Q: The target is a metal-sulfur cluster biosynthetic enzyme from Pseudonocardiaceae, possibly just one domain: MELTERVREALNTIIDPCSVVAGAPVGLVDLGLVRQLTVTPAPDGAAVLVRIGVTEPACLMGASFVVRAKEVLDAIPEISTVDVGLDHAADWTPDDIAPAYQLRLAEVRSTRGPTTDRKT

The starting nanobody, numbered sequentially, is: QVQLQESGGGLVQAGGSLRLSCAASGTTDNIVESGWYRQAPGKEREFVAAIDILGIPDYADSVKGRFTISRDNAKNTVYLQMNSLKPEDTAVYYCAVARHNGYGLRSTQYWGQGTQVTVSS

Here is the predicted structure of the unmutated complex.
């Protein structure tokens, strides 16, 4: 498996806590919160840069995502340097969510009935 | 709305321990993350520790191994056990929670008033 794919899989193990409450747990990649991912070969291993978005400006959960992302990537022996930070562009929208997850969320909403939660 | 009440701060000698508590009241269903931040004089507020709805804790590197976050769901209370305290841990500690706000996958943040922790050398 290519290193970039392994990095994406690792990041996607970080579950968004709001998605748990919504009844359809989702990882950061499928949620569209991995805003930048760069894997660059280097003499002593790969250098990985990740920028993680937030669903709301000044999101409390962003610090937790950054900490968790550093941990999961530090566990990959082929990576020599890890640079994880927040992306403060504030441009995430529900359209950034992976299509398969949008379908799963719609299924959960149809079995729960109407709620104040109006997003897919 | 969520109201947060911090307690357990105080003065302690280096190497000592304190346990901070943060009791949540009001609309406390769907709290997805609870945590602690701190701010020393002249510095920016920094992340200390958090625990999410799945019970997974996260710690800043500066406190890992010394601090433990935990939660009592029956009391709507989150705790920060602080061991092996150093003068550098001196700060106002703020409790914060994120509550799922019923809009998609987004949350609303609530903050406590802060409690002072002072570690003397």
């Amino acid at each position: 498996m290519e290193l970039t794919e392994r990095v994406r899989e690792a990041l996607n193990t970080i579950i968004d806590p709001c998605s748990v409450v919504a009844g359809a747990p989702v990882g950061l990649v499928d949620l569209g919160l991995v805003r930048q991912l760069t894997v660059t070969p280097a003499p002593d291993g790969a250098a990985v840069l990740v920028r993680i978005g937030v669903t709301e400006p000044a999101c409390l959960m962003g610090a937790s995502f950054v900490v968790r992302a550093k941990e999961v990537l530090d566990a990959i022996p082929e990576i020599s340097t890890v640079d994880v930070g927040l992306d403060h562009a504030a441009d995430w929208t529900p359209d950034d969510i992976a299509p398969a997850y949008q379908l799963r969320l719609a299924e959960v909403r149809s079995t729960r009935g109407p709620t104040t939660d109006r997003k897919t | 709305q969520v109201q947060l009440q911090e307690s357990g701060g105080g003065l302690v000698q280096a190497g000592g321990s304190l346990r901070l508590s943060c009791a949540a009241s009001g609309t406390t269903d769907n709290i997805v993350e609870s945590g602690w931040y701190r701010q020393a004089p002249g510095k920016e507020r920094e992340f200390v520790a958090a625990i999410d709805i799945l019970g997974i804790p996260d710690y800043a590197d500066s406190v890992k191994g010394r601090f433990t976050i935990s939660r009592d769901n029956a009391k709507n209370t989150v705790y920060l056990q602080m061991n092996s305290l150093k003068p550098e841990d001196t700060a106002v500690y703020y409790c914060a929670v994120a509550r799922h706000n019923g809009y998609g996958l987004r949350s609303t943040q609530y903050w406590g008033q802060g409690t002072q922790v002072t570690v003397s050398s």

A: All structures and binding effects here are computed, and none is measured.

Q: What do Gly102Pro and Gly104Leu do in the binder's CDR3? Gly102 has no steady contact, and Gly104 only grazes the target's Arg109 and Lys119.

A: The predicted effect is neutral. Pro102 meets the target's Val21 and Ala22, and its backbone hydrogen-bonds to Arg109, while Leu104 finds no lasting partner. The binder's Leu105 loses its packing, perhaps cancelling any gain.

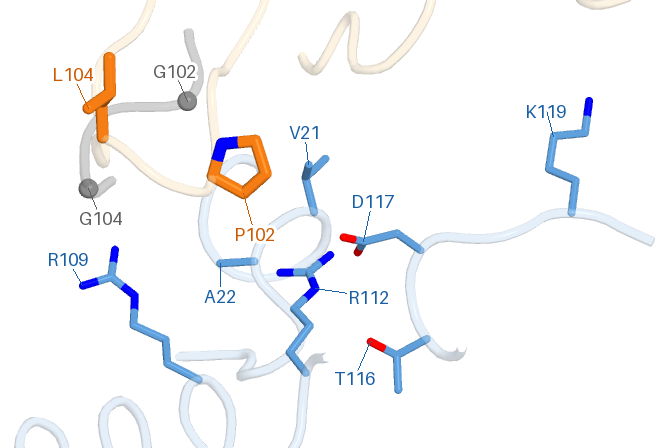
Gly102Pro and Gly104Leu near target Val21, Ala22 and Arg109, with old side chains gray, new ones orange and target residues blue. Here and below, any dashes link polar atoms that lie close in one sampled model; the text follows the consensus of the predictions, so the two can differ.

Q: What about Gly104Arg with Leu54Phe, where CDR2's Leu54 rests on the target's Val20?

A: Here the predicted effect is negative. Phe54 keeps Val20, and Arg104 gains the target's Pro94 and a salt bridge to Asp95. However, the binder's Val32, Asp52 and Ile56 each lose a contact, which may outweigh those additions.

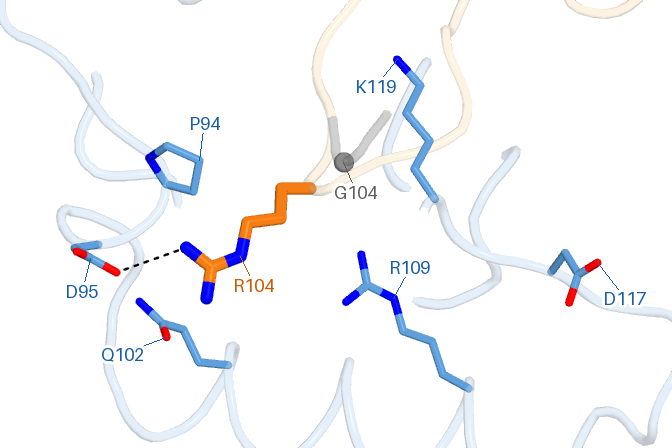
Gly104Arg near target Pro94 and Asp95.

Q: CDR3's Tyr103 lies against the target's Lys119. How does Tyr103Trp fare?

A: Its predicted effect is negligible. Trp103 holds no steady contact, suggesting that the Lys119 contact matters little.

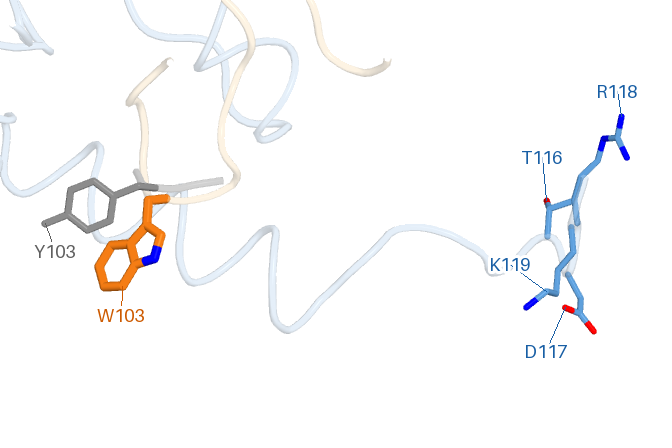
Tyr103Trp near target Arg118 and Lys119.

Q: And Ala98Phe, at a CDR3 position that just brushes the target's Leu60?

A: The predicted effect is negative. Phe98 finds no stable partner and the pose shifts: the binder's Ala96 and Gln109 leave Leu60, and Asp58 stops packing on the target's Ser64. The ring is probably too bulky here.

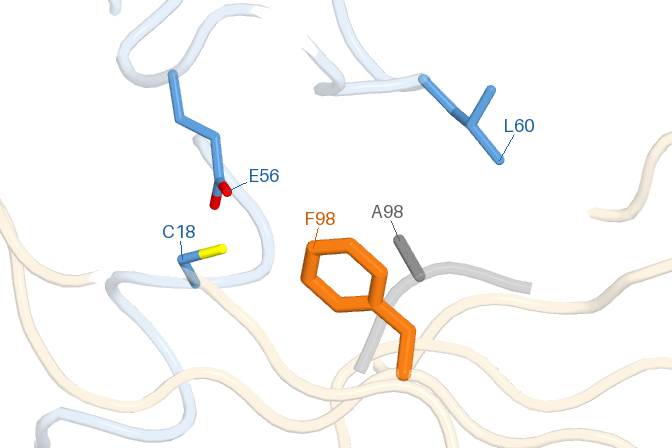
Ala98Phe near target Cys18, Glu56 and Leu60.

Q: CDR2's Pro57 makes no steady target contact. What happens with Pro57Glu?

A: The predicted effect is positive, and this becomes the running best. Glu57 has no steady contact either, so the contacts don't explain the gain.

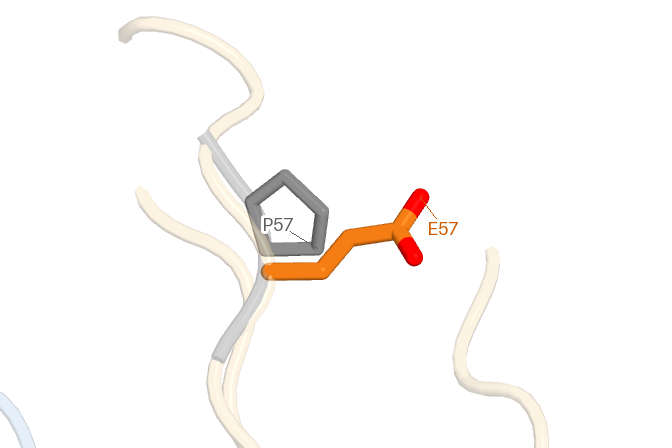
Pro57Glu, with no target residue close enough to draw.

Q: How about Leu105Gly with Ser107Asn in CDR3? The binder's Leu105 packs against the target's Ser19 and Leu31, while Ser107 skims Cys18, Glu56 and Met61.

A: Together they have a strongly negative predicted effect. Asn107 hydrogen-bonds and packs with the target's Glu56, which Gly105 hardly reaches. Losing leucine's hydrophobic bulk is a plausible cause, though the pair isn't separated.

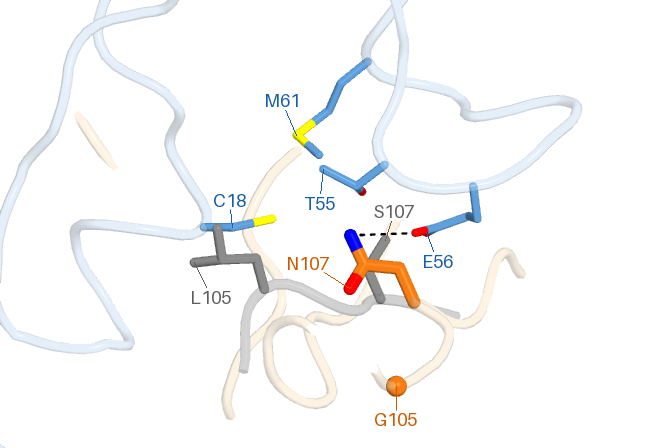
Leu105Gly and Ser107Asn near target Thr55 and Glu56, with the old binder laid onto the new pose.

Q: What if that leucine takes Leu105Trp, alongside Asp58Ser? CDR2's Asp58 touches the target's Ser64 and Val67 and forms a salt bridge with Arg68, but sits near the like-charged Glu71.

A: The predicted effect is positive, and both substitutions join Glu57 in the running best. Trp105 packs against the target's Leu31, Thr55, Trp92, Pro94 and Ile97, with a backbone hydrogen bond to Thr55. Ser58 keeps Ser64 and Val67, shedding both the salt bridge and the repulsion. Filling a largely hydrophobic patch and relieving that repulsion could each contribute.

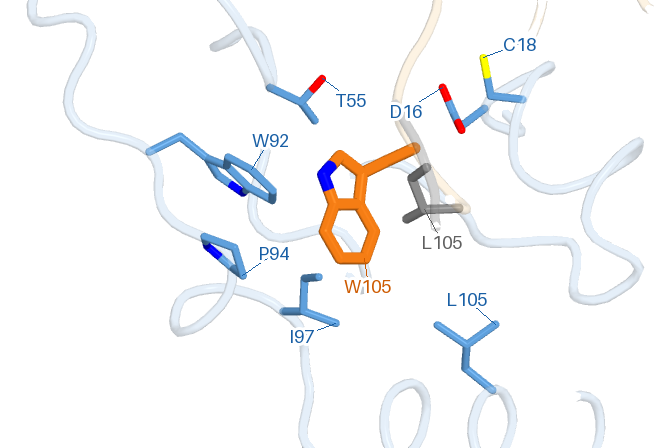
Leu105Trp among target Thr55, Trp92, Pro94 and Ile97.

Q: What comes of Glu33His with Ile53Thr? CDR1's Glu33 touches the target's Met61 and hydrogen-bonds to Ser64, and CDR2's Ile53 covers Pro17 and Val20.

A: This trial's predicted effect is neutral. His33 trades the hydrogen bond for packing on Leu60, Thr53 loses Val20, and the binder's Tyr103 picks up the target's Arg109. Gains and losses may balance.

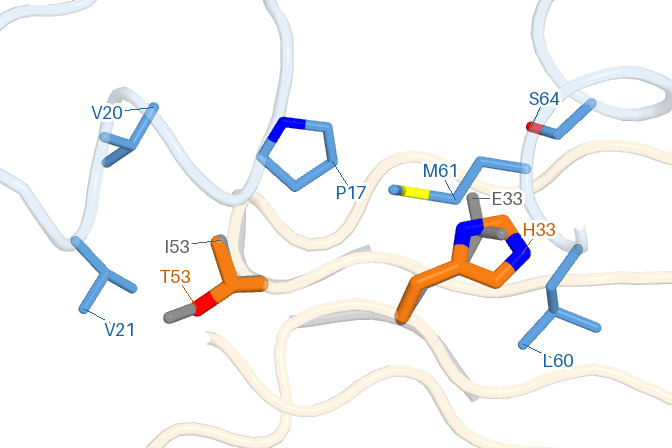
Glu33His and Ile53Thr near target Pro17, Val20, Leu60 and Met61.

Q: CDR3's His100 sits on the target's Cys18 and Val21. What does His100Phe do?

A: It has essentially no predicted effect. Phe100 keeps both contacts and adds Ala22, so extra hydrophobic surface seems to bring little here.

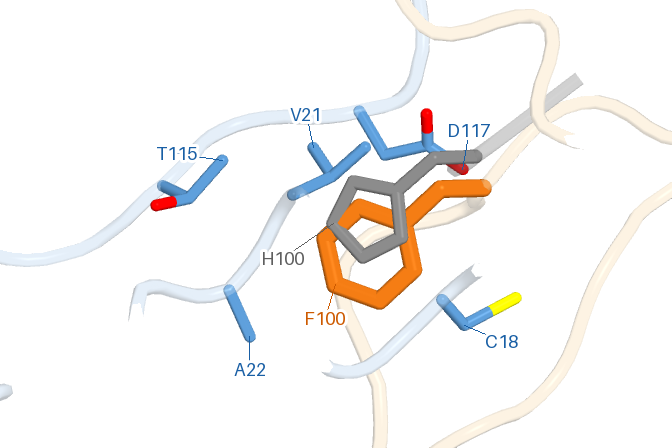
His100Phe near target Cys18, Val21 and Ala22.

Q: And Tyr59Asn, where CDR2's tyrosine only grazes the target's Val67?

A: The predicted effect is again neutral. Asn59 grazes Val67 too, as expected of a peripheral position.

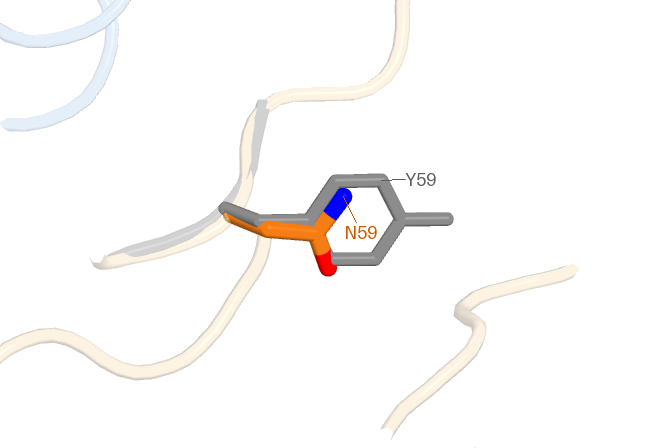
Tyr59Asn, with no target residue near enough to show.

Q: How does Glu33Phe with His100Ser go? Glu33 still meets the target's Met61 and Ser64, and His100 its Cys18 and Val21.

A: For this pair the predicted effect is positive, and both enter the running best. Phe33 packs across Leu60, Met61 and Ser64, while Ser100 retains histidine's partners. The binder's Ser58 leaves the target's Val67, but hydrogen-bonds to Ser64 and touches Arg68. An aromatic ring plausibly suits the leucine and methionine better than a carboxylate, though neither substitution is isolated.

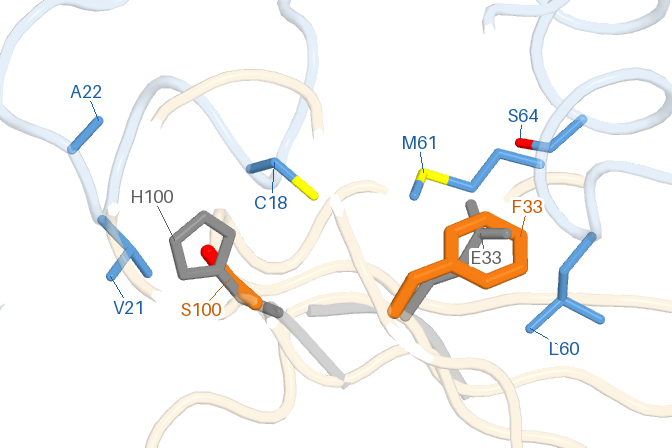
Glu33Phe and His100Ser near target Cys18, Val21, Leu60, Met61 and Ser64.

Q: What about Asn30Asp with Tyr103Phe? CDR1's Asn30 touches the target's Val21, and Tyr103 now packs on its Arg109, with a backbone hydrogen bond.

A: The predicted effect is negligible. Asp30 keeps Val21, and Phe103 loses the packing but keeps the hydrogen bond, which needs no particular side chain.

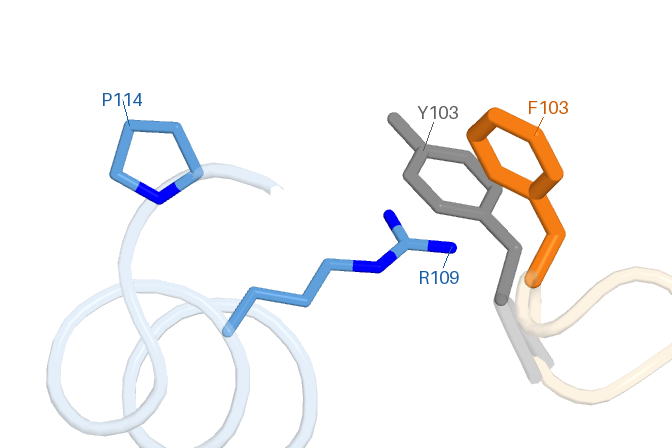
Tyr103Phe near target Arg109 and Pro114.

Q: What follows from Phe33Leu with Ile53Phe? Phe33 spans the target's Leu60, Met61 and Ser64, and Ile53 its Pro17 and Val20.

A: A negative effect is predicted. Phe53 adds Val21, but Leu33 no longer reaches Ser64. The binder's Phe47 also loses Ser64, Leu54 loses Ile15, and Ser58 swaps Arg68 for Val67. Less bulk at 33 or more at 53 may disturb the fit.

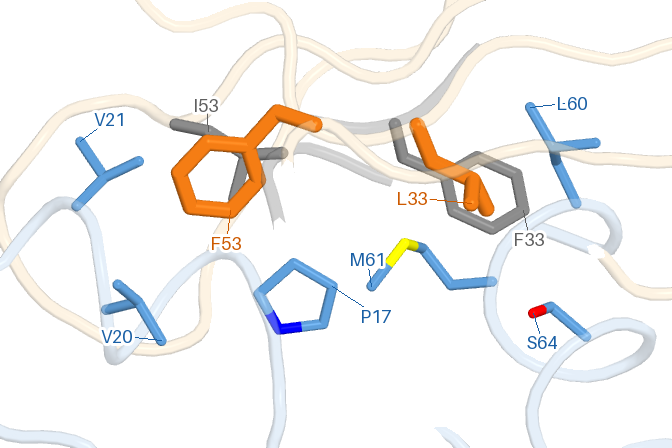
Phe33Leu and Ile53Phe near target Pro17, Val21, Leu60, Met61 and Ser64.

Q: And Ser58Leu with Trp105Gly? Ser58 engages the target's Ser64 and Arg68, while Trp105 contacts Thr55, Trp92, Pro94, Ile97 and the target's own Leu105.

A: The predicted effect is strongly negative. Leu58 packs on Ser64, Val67 and Arg68 without serine's hydrogen bond. Gly105 makes only backbone hydrogen bonds, to the target's Asp16 and Thr55. The vacated patch is the likely cause, echoing the earlier glycine trial, although both include a second substitution.

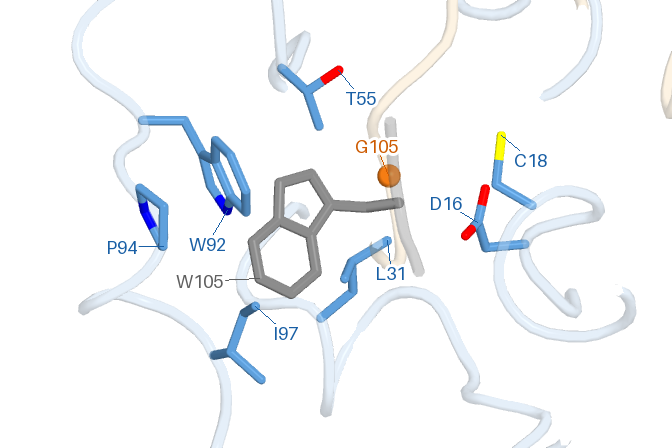
Trp105Gly near target Asp16, Thr55, Trp92, Pro94 and Ile97.

Q: CDR3's Val97 just brushes the target's Leu60. What does Val97Ala do?

A: Its predicted effect is neutral. Ala97 brushes Leu60 as well, so this side chain appears to contribute little directly.

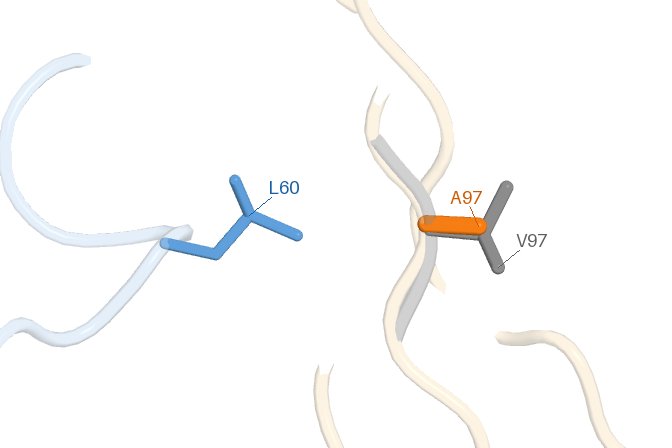
Val97Ala near target Leu60.

Q: Which design comes out best overall?

A: The one carrying Glu33Phe, Pro57Glu, Asp58Ser, His100Ser and Leu105Trp, whose predicted gain over the start is large and whose modelled interface is confident: QVQLQESGGGLVQAGGSLRLSCAASGTTDNIVFSGWYRQAPGKEREFVAAIDILGIESYADSVKGRFTISRDNAKNTVYLQMNSLKPEDTAVYYCAVARSNGYGWRSTQYWGQGTQVTVSS

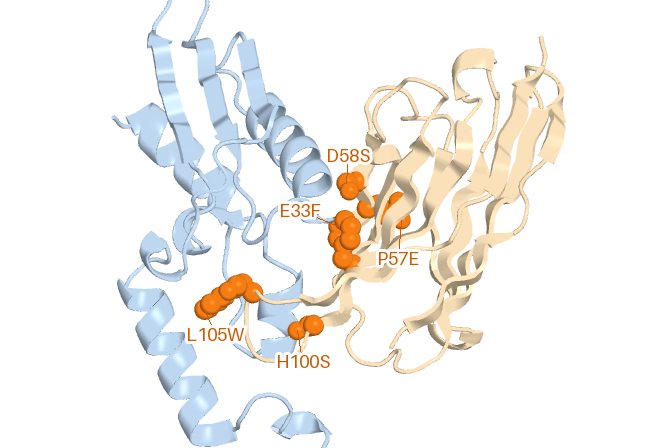
The whole final complex, with the target pale blue, the binder pale orange and side chains that differ from the start as orange spheres.

Q: What does this target want from a binder?

A: The predictions favor covering its hydrophobic patches. Binder position 105 suits a large side chain, tryptophan being the best tried, against the target's Trp92, Pro94 and Ile97. Position 33 suits phenylalanine over the target's Leu60 and Met61, with the binder's Tyr37, Ala96, Gln109 and Trp111 also gathered around Leu60. The binder's Val32, Ile53 and Leu54 supply aliphatic cover for the target's Pro17, Val20 and Val21.

Small, neutral serine fits at binder position 58, beside the target's Ser64, and suffices at 100. Glutamate is favored over proline at 57, for reasons the contacts don't reveal.

The predictions argue against glycine at 105 and a bulky ring at 98, and more tentatively against phenylalanine at 53 or 54 and arginine at 104. Since most substitutions come in pairs, only the effects at 57 and 98 among these gains and losses rest on a single change.